How can a small helical protein grip a site where greasy and aromatic side chains sit among charged groups and exposed backbone? It has to cover the nonpolar surface while offering partners to the polar atoms it buries. Here the site belongs to a PPOX class probable F420-dependent enzyme from Actinopolymorpha, and the binder is an 80-residue minibinder. Every structure and effect described is computed, not measured.

Target sequence: MSTVDLSTEFGAHVEKRLETDTLIWLTTVGSTGTPYPTLVWFLWTNSELLIFSQPDKPKLRHLARNQQVALNFQSNPHGGDVVVMHGVARAPAELPSEEERRIYAQKYTEGIKGLGMTYEQLAAEYSVPIRIRLEKLRGWA

Starting binder, our first lead: MDEDADRFSLDELLDRIERLGREQGEDEPVRRIVRVVRERRAEGVDVEKLRIVMAAFYRGLQRGDPEMAHLVFGMSVAKL

Predicted starting complex, target first:
């Protein structure tokens, strides 16, 4: 159950970024406590972020031990539009629904073409779903 | 010398990227990306814009996470 309130003015801004941005920084925590940030594709769906990983990647091993994550978008160069989030991840998570697959494929149509792939090839290679429920927002527009 | 990637031609970058992809066990994904870039050049996309994106991709493969480099590249080339 999410504890974040996206109905506030800042919350609405965060939700717009979740709907429109194509890259987000995901930080997981390694076995020694070391943070591991990486850029990922994502879909905002049913009040969760849905991310797909290739199998056997460090983020998946980290999440098996520690489900706490941080997420952030790129700010502007002058320190505005700062969006930082904390959440709890499930991985492997529930497979995408048909609607989620369609929306994800639509969101990333050009990115998938840029990789020289079809959606089906992407889904087979980036086959491990991660779902993140947000627990805290910080920042300012 | 990391500045050398910024001075490579697009063709030099593509060759280096293919070689690095083979070394990293990423031969097929990298060959797909190189094919996309050659097709975009043939379609008339500005060679210098392609070169800049490929220089960044090459640096990402060298110093970063290959998965991250591919995902970032997919979005970068989509904006061209």
């Amino acid at each position: 159950m999410s504890t974040v309130d996206l109905s506030t003015e800042f919350g609405a801004h965060v939700e717009k970024r979740l709907e429109t941005d194509t890259l987000i920084w995901l930080t997981t925590v390694g076995s020694t406590g070391t943070p591991y940030p990486t850029l990922v594709w994502f879909l905002w769906t049913n009040s969760e972020l849905l991310i797909f990983s290739q199998p056997d990647k460090p983020k998946l091993r980290h999440l098996a031990r520690n489900q706490q994550v941080a997420l952030n978008f790129q700010s502007n160069p002058h320190g505005g539009d700062v969006v930082v989030m904390h959440g709890v991840a499930r991985a492997p998570a529930e497979l995408p629904s048909e609607e989620e697959r369609r929306i994800y494929a639509q969101k990333y149509t050009e990115g998938i073409k840029g990789l020289g792939m079809t959606y089906e090839q992407l889904a087979a290679e980036y086959s491990v779903p991660i779902r993140i429920r947000l627990e805290k927002l910080r920042g300012w527009a | 010398m990391d500045e050398d990637a910024d001075r490579f031609s697009l063709d030099e970058l593509l060759d280096r990227i293919e070689r690095l992809g083979r070394e990293q066990g990423e031969d097929e994904p990298v060959r797909r990306i190189v094919r996309v870039v050659r097709e975009r050049r043939a379609e008339g996309v500005d060679v210098e814009k392609l070169r800049i994106v490929m220089a960044a991709f090459y640096r990402g493969l060298q110093r970063g996470d290959p998965e991250m480099a591919h995902l970032v590249f997919g979005m970068s080339v989509a904006k061209l």

Replacements are always in the binder.

## Positions 32, 71, 74 and 75

Should we expect R32E+L71A+G74R+M75N to improve the binder? No, expect a large decline. The variant cannot be placed reliably on the target. In the current lead, L71 and M75 of helix 4 both rest against target W41, while R32 of helix 2 pairs with target E125. Lost nonpolar surface, charge reversal or crowding at 74 could each be responsible.

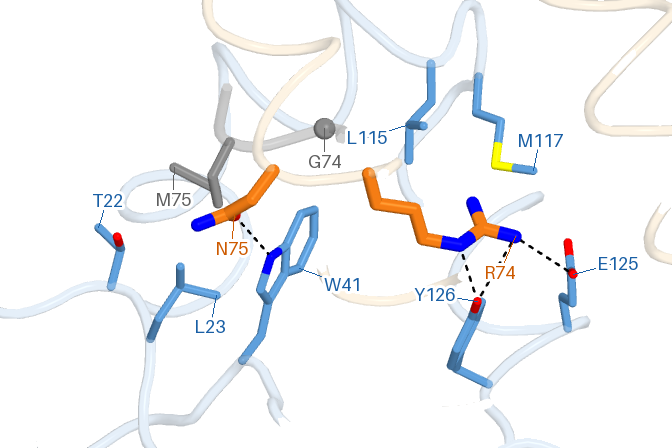
M75N and G74R, with old side chains gray, new ones orange, and target residues including W41 and L115 blue. Only one of the repeated predictions is pictured each time, with dashes for its possible hydrogen bonds; the text goes by what most predictions agree on, which may be fewer bonds.

## Leucine at 68

Which ranks higher, M68L or the current lead? The lead is predicted to bind far more strongly. Its M68, in helix 4, lies against target W25, T38 and L39, whereas the variant has no dependable binding mode. Both side chains are hydrophobic, so leucine's branched shape may be the difficulty.

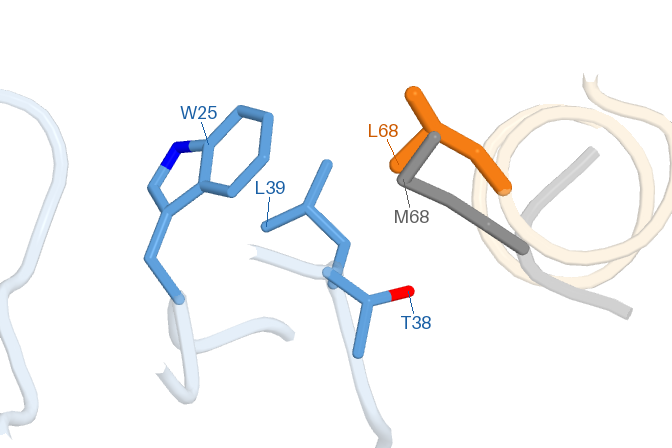
M68L beside target W25, T38 and L39.

## Leucine at 70

Is H70L a stronger binder or a weaker one? Weaker, the prediction says. Histidine grazes target L115 and Y126, while leucine reaches only L115. Binder E67 also loses its contacts with target Q54 and Y126, so the cost may be partly indirect.

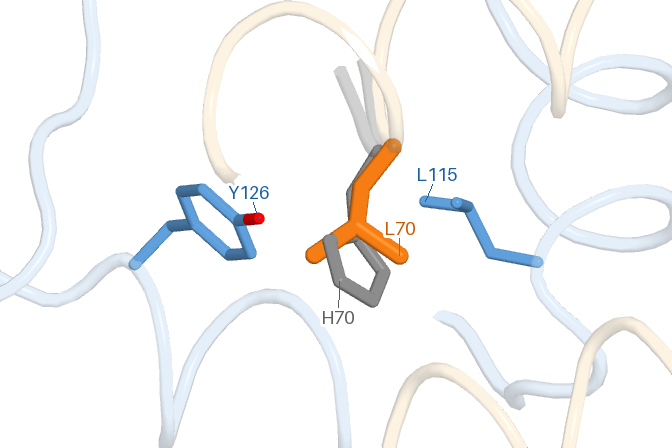
H70L beside target L115 and Y126.

## Valine at 71

Can L71V out-bind the current lead? No, it is predicted to fall short. Valine keeps the backbone hydrogen bond to target W41, but leans on L39 and V40 instead of the rings of W41 and Y126. Binder E67 again loses target Q54 and Y126. Leucine's extra length probably lets it span the two rings.

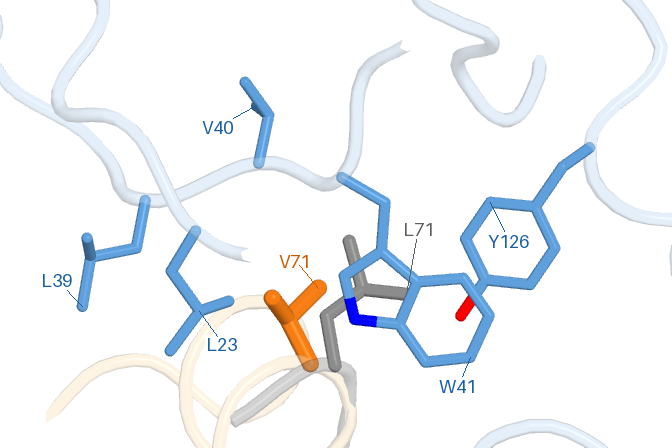
L71V among target L39, V40, W41 and Y126.

## Arginine at 70

Is H70R a better binder than the current lead? Yes, it is predicted to be, and it becomes the lead. Arginine brushes target Q54 as well as L115 and Y126, while binder E67 lets go of Q54. A long, charged side chain may suit this peripheral position, though such light contacts do not really explain the gain.

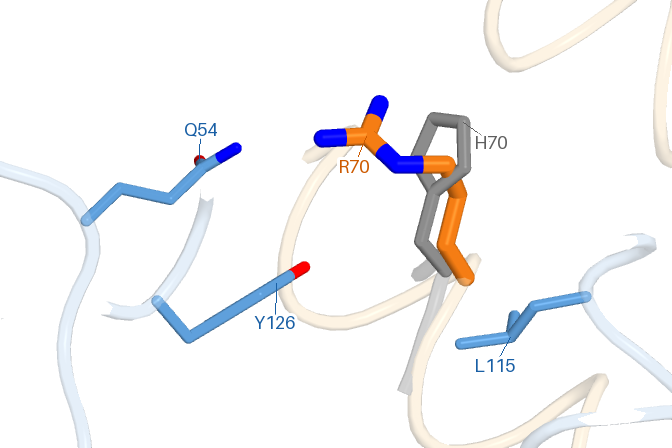
H70R beside target Q54, L115 and Y126.

## Positions 32, 70, 71 and 78

What happens with R32H+R70K+L71R+A78S? Predicted binding becomes much weaker, and no trustworthy complex emerges. Putting a charge where L71 meets target W41 and Y126 is a plausible cause. However, R32's salt bridge and A78's contact with target E110 are also at stake.

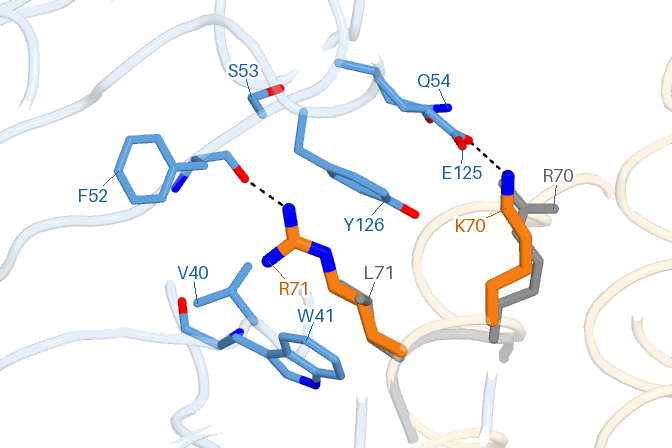
L71R and R70K near target W41, Q54, E125 and Y126.

## Lysine at 36

Would V36K be expected to help? No, expect a steep decline. On helix 2, lysine touches target G114 just as valine does. Binder M68 loses target W25 and binder E67 regains target Q54, but these shifts leave the size of the drop unexplained.

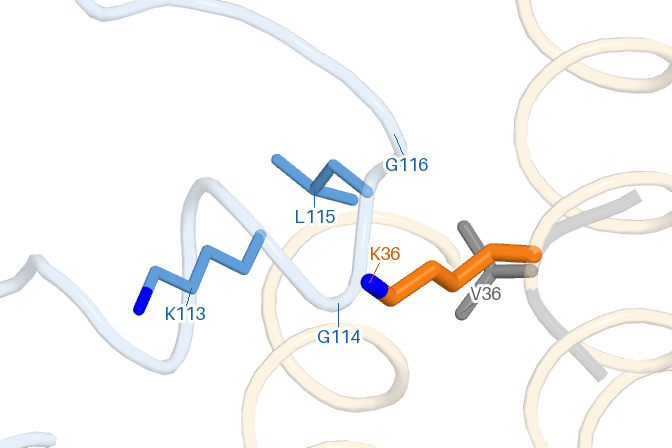
V36K beside target K113, G114, L115 and G116.

## Positions 32, 67, 71 and 73

How does R32W+E67L+L71F+F73L rank against the current lead? The lead is far stronger in the prediction, and the variant finds no convincing placement. The replacements remove the charges with which binder R32 and E67 pair with target E125 and K59, and add bulk beside target W41. Any of these changes might matter.

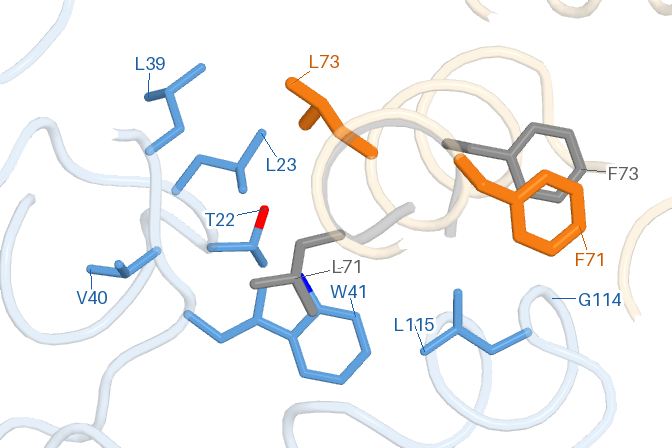
L71F and F73L, laid onto the earlier design's pose, near target L39, W41, G114 and L115.

## Positions 35, 36, 72 and 75

Is R35H+V36A+V72L+M75L better described as stronger or weaker? As a weaker predicted binder. L75 keeps methionine's partners, and L72 adds target L23 to its contact with L39. On helix 2, however, A36 only skims target G114 and its neighbours, and H35 loses arginine's faint contact with G116. That loosening may outweigh the added packing.

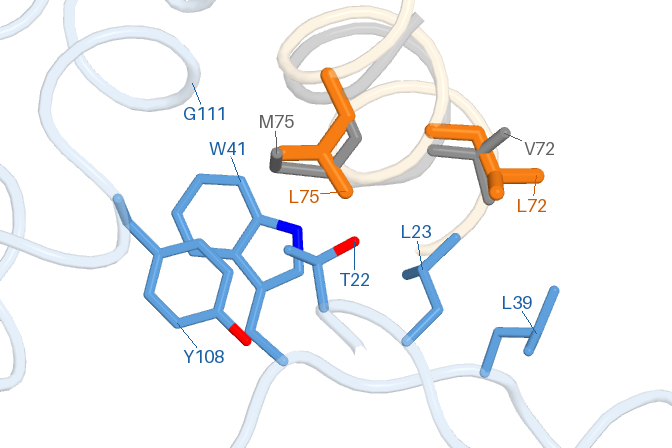
M75L and V72L among target T22, L23, L39, W41 and Y108.

## Positions 32, 36, 71 and 78

Could R32K+V36T+L71R+A78Q beat the current lead? No, it is computed to fall far short, with no reliable bound arrangement. Arginine again replaces the leucine lying against target W41 and Y126. That deepens suspicion of L71R without isolating it.

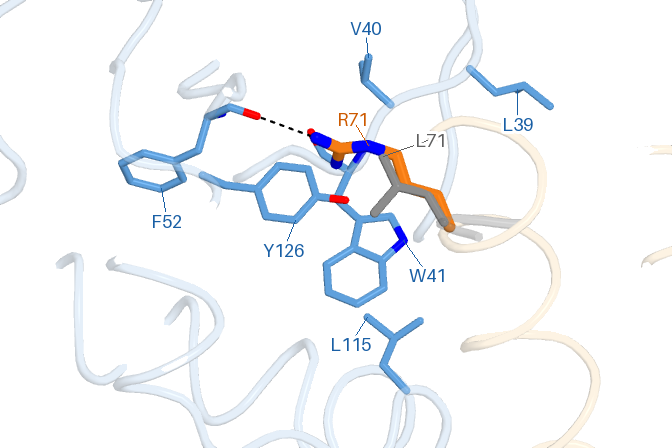
L71R among target L39, W41, F52 and Y126.

## Serine at 75

Does M75S make a better binder? Yes, according to the prediction, and it is carried forward. Methionine rests against target T22, L23, W41 and Y108. Serine keeps L23 and hydrogen-bonds to T22 and W41, which suggests that satisfying their polar groups is worth more than covering them.

Elsewhere, binder E67 gains a salt bridge to target K57, and binder V72 and F73 reach target L23 and G114, respectively. Binder M68 loses target W25, so that contact appears dispensable.

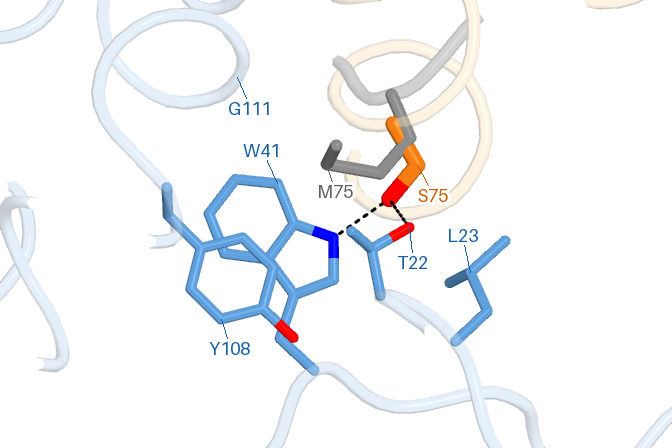
M75S among target T22, L23, W41 and Y108.

## Isoleucine at 77

What does V77I do to binding? It is predicted to stay roughly unchanged, so the lead stands. Both side chains sit against target G114, and the extra carbon finds no new partner.

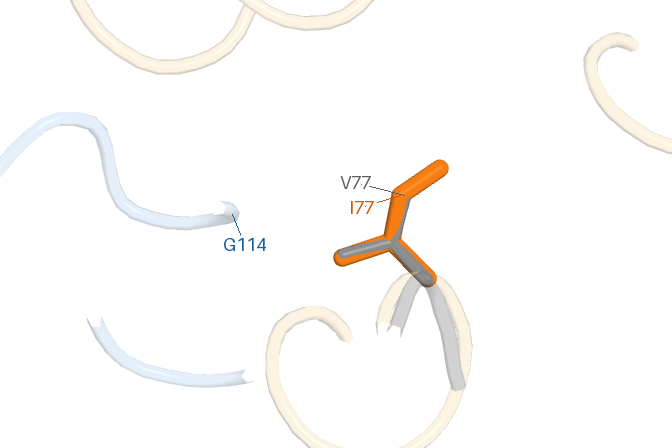
V77I beside target G114.

## Positions 32, 72, 74 and 75

Should R32N+V72L+G74N+S75Q bring an improvement? No, expect a large loss, with no credible complex. Glutamine may be too long to reproduce serine's hydrogen bonds, and asparagine may crowd the spot where G74 approaches target W41, G111 and L115. R32's contacts with target G116 and M117 are at risk too, so the cause stays open.

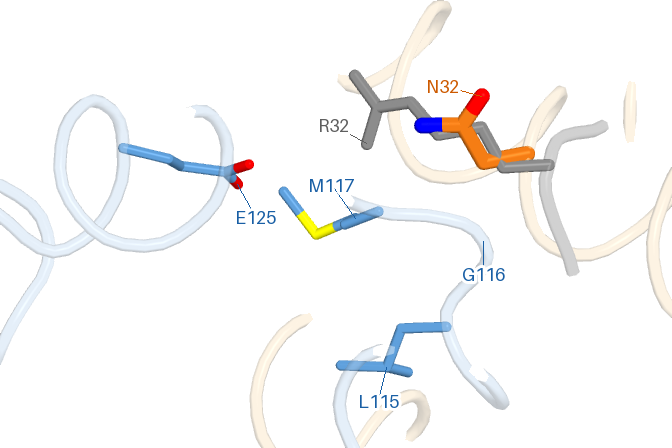
R32N near target L115, G116, M117 and E125.

## Lysine at 32

Which binds more strongly, R32K or the current lead? Neither: they are modelled as equivalent, and the lead stays. Lysine keeps target G116 but loses M117, while binder R70 gains a salt bridge to target E125, perhaps in compensation.

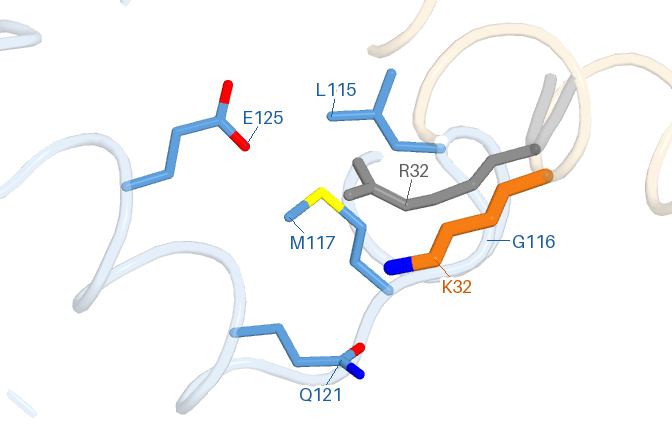
R32K near target G116, M117 and E125.

## Glutamine at 68

Is M68Q stronger or weaker? It is predicted to bind about equally, so the lead is unchanged. Glutamine preserves methionine's packing against target T38 and L39 and adds a hydrogen bond to the L39 backbone. Binder D65 also pairs with target K57. The cost of taking polar groups out of water may cancel these gains.

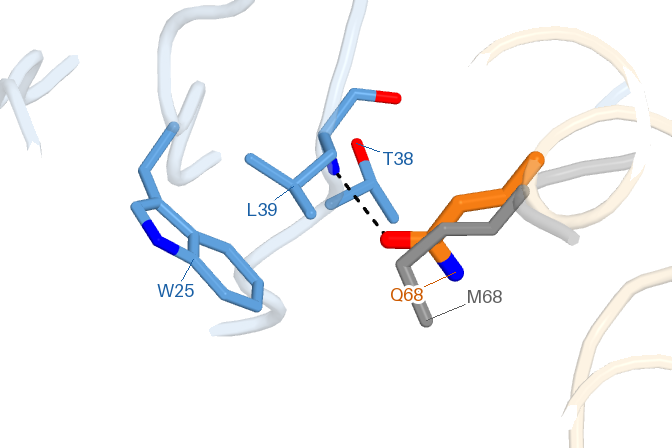
M68Q beside target W25, T38 and L39.

## Positions 32, 65, 68 and 77

Can R32K+D65S+M68Q+V77I out-bind the current lead? Yes, the prediction says it can, and all four replacements are kept. K32, Q68 and I77 make the contacts they make singly, and S65, in a loop, has no steady partner, like the aspartate in the preceding lead.

Binder E67 gains hydrogen bonds to target S53, the Q54 backbone and, through its own backbone, Y126, while giving up its salt bridge to K57. Binder V72 and F73 lose target L23 and G114. E67's new bonds may explain the gain, but D65S is never tried alone, so no single replacement earns the credit.

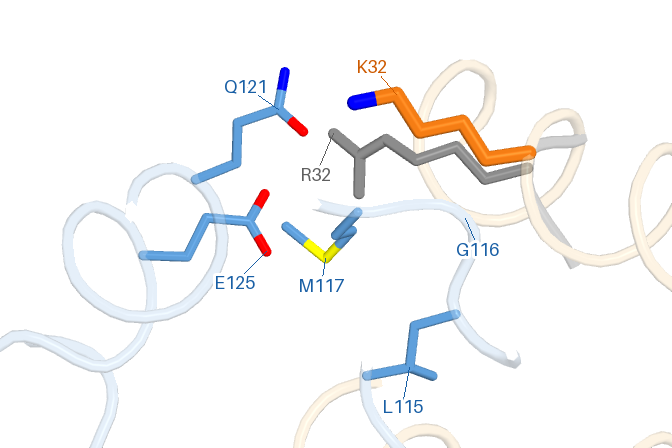
R32K near target L115, G116, M117, Q121 and E125.

## Phenylalanine at 33

What happens if we choose I33F? Modelled binding weakens sharply. Isoleucine, on helix 2, nestles against target L115, but with phenylalanine the binder has no well-defined placement. The rigid ring is probably too bulky for that space.

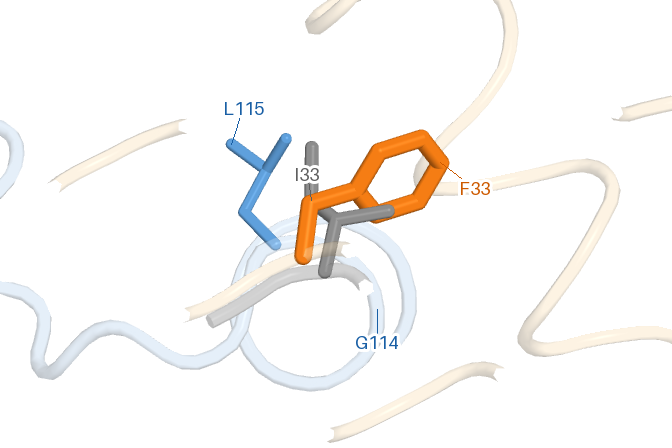
I33F beside target G114 and L115.

## The resulting design

The best design overall carries R32K+D65S+M68Q+H70R+M75S+V77I. It has a confidently modelled interface and is predicted to bind far better than the start.

Final sequence: MDEDADRFSLDELLDRIERLGREQGEDEPVRKIVRVVRERRAEGVDVEKLRIVMAAFYRGLQRGSPEQARLVFGSSIAKL

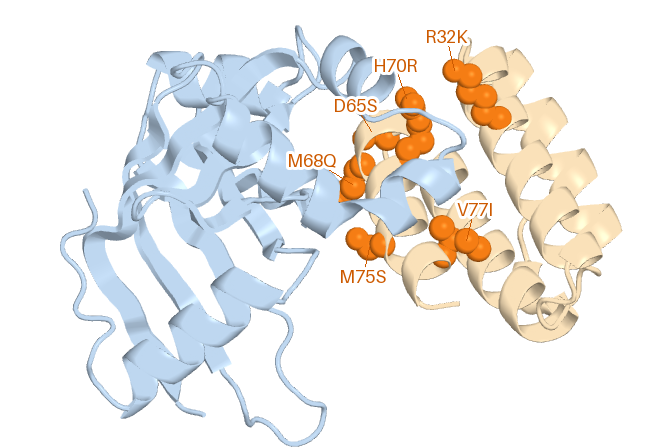
The whole final complex, with the target pale blue, the binder pale orange and the side chains that differ from the start as orange spheres.

The predictions favor an interface carried mainly by helix 4. They favor leucine at 71 against target W41 and Y126, valine at 72 against L39, and a small hydroxyl side chain at 75 that bonds to T22 and W41. Around these, glutamate at 67 serves the polar patch of target S53, Q54 and K59, and arginine at 70 can reach E125. Position 68 accepts flexible methionine or glutamine.

Helix 2 supports this by laying I33, V36 and a long basic residue at 32 along target G114 to G116, where valine or isoleucine at 77 also fits. The replacements to avoid are an aromatic ring at 33, lysine at 36, leucine at 68 or 70, and a shorter side chain at 71. Charge or bulk at 71, and larger residues in place of G74, also look unfavorable, although that evidence comes only from combined replacements.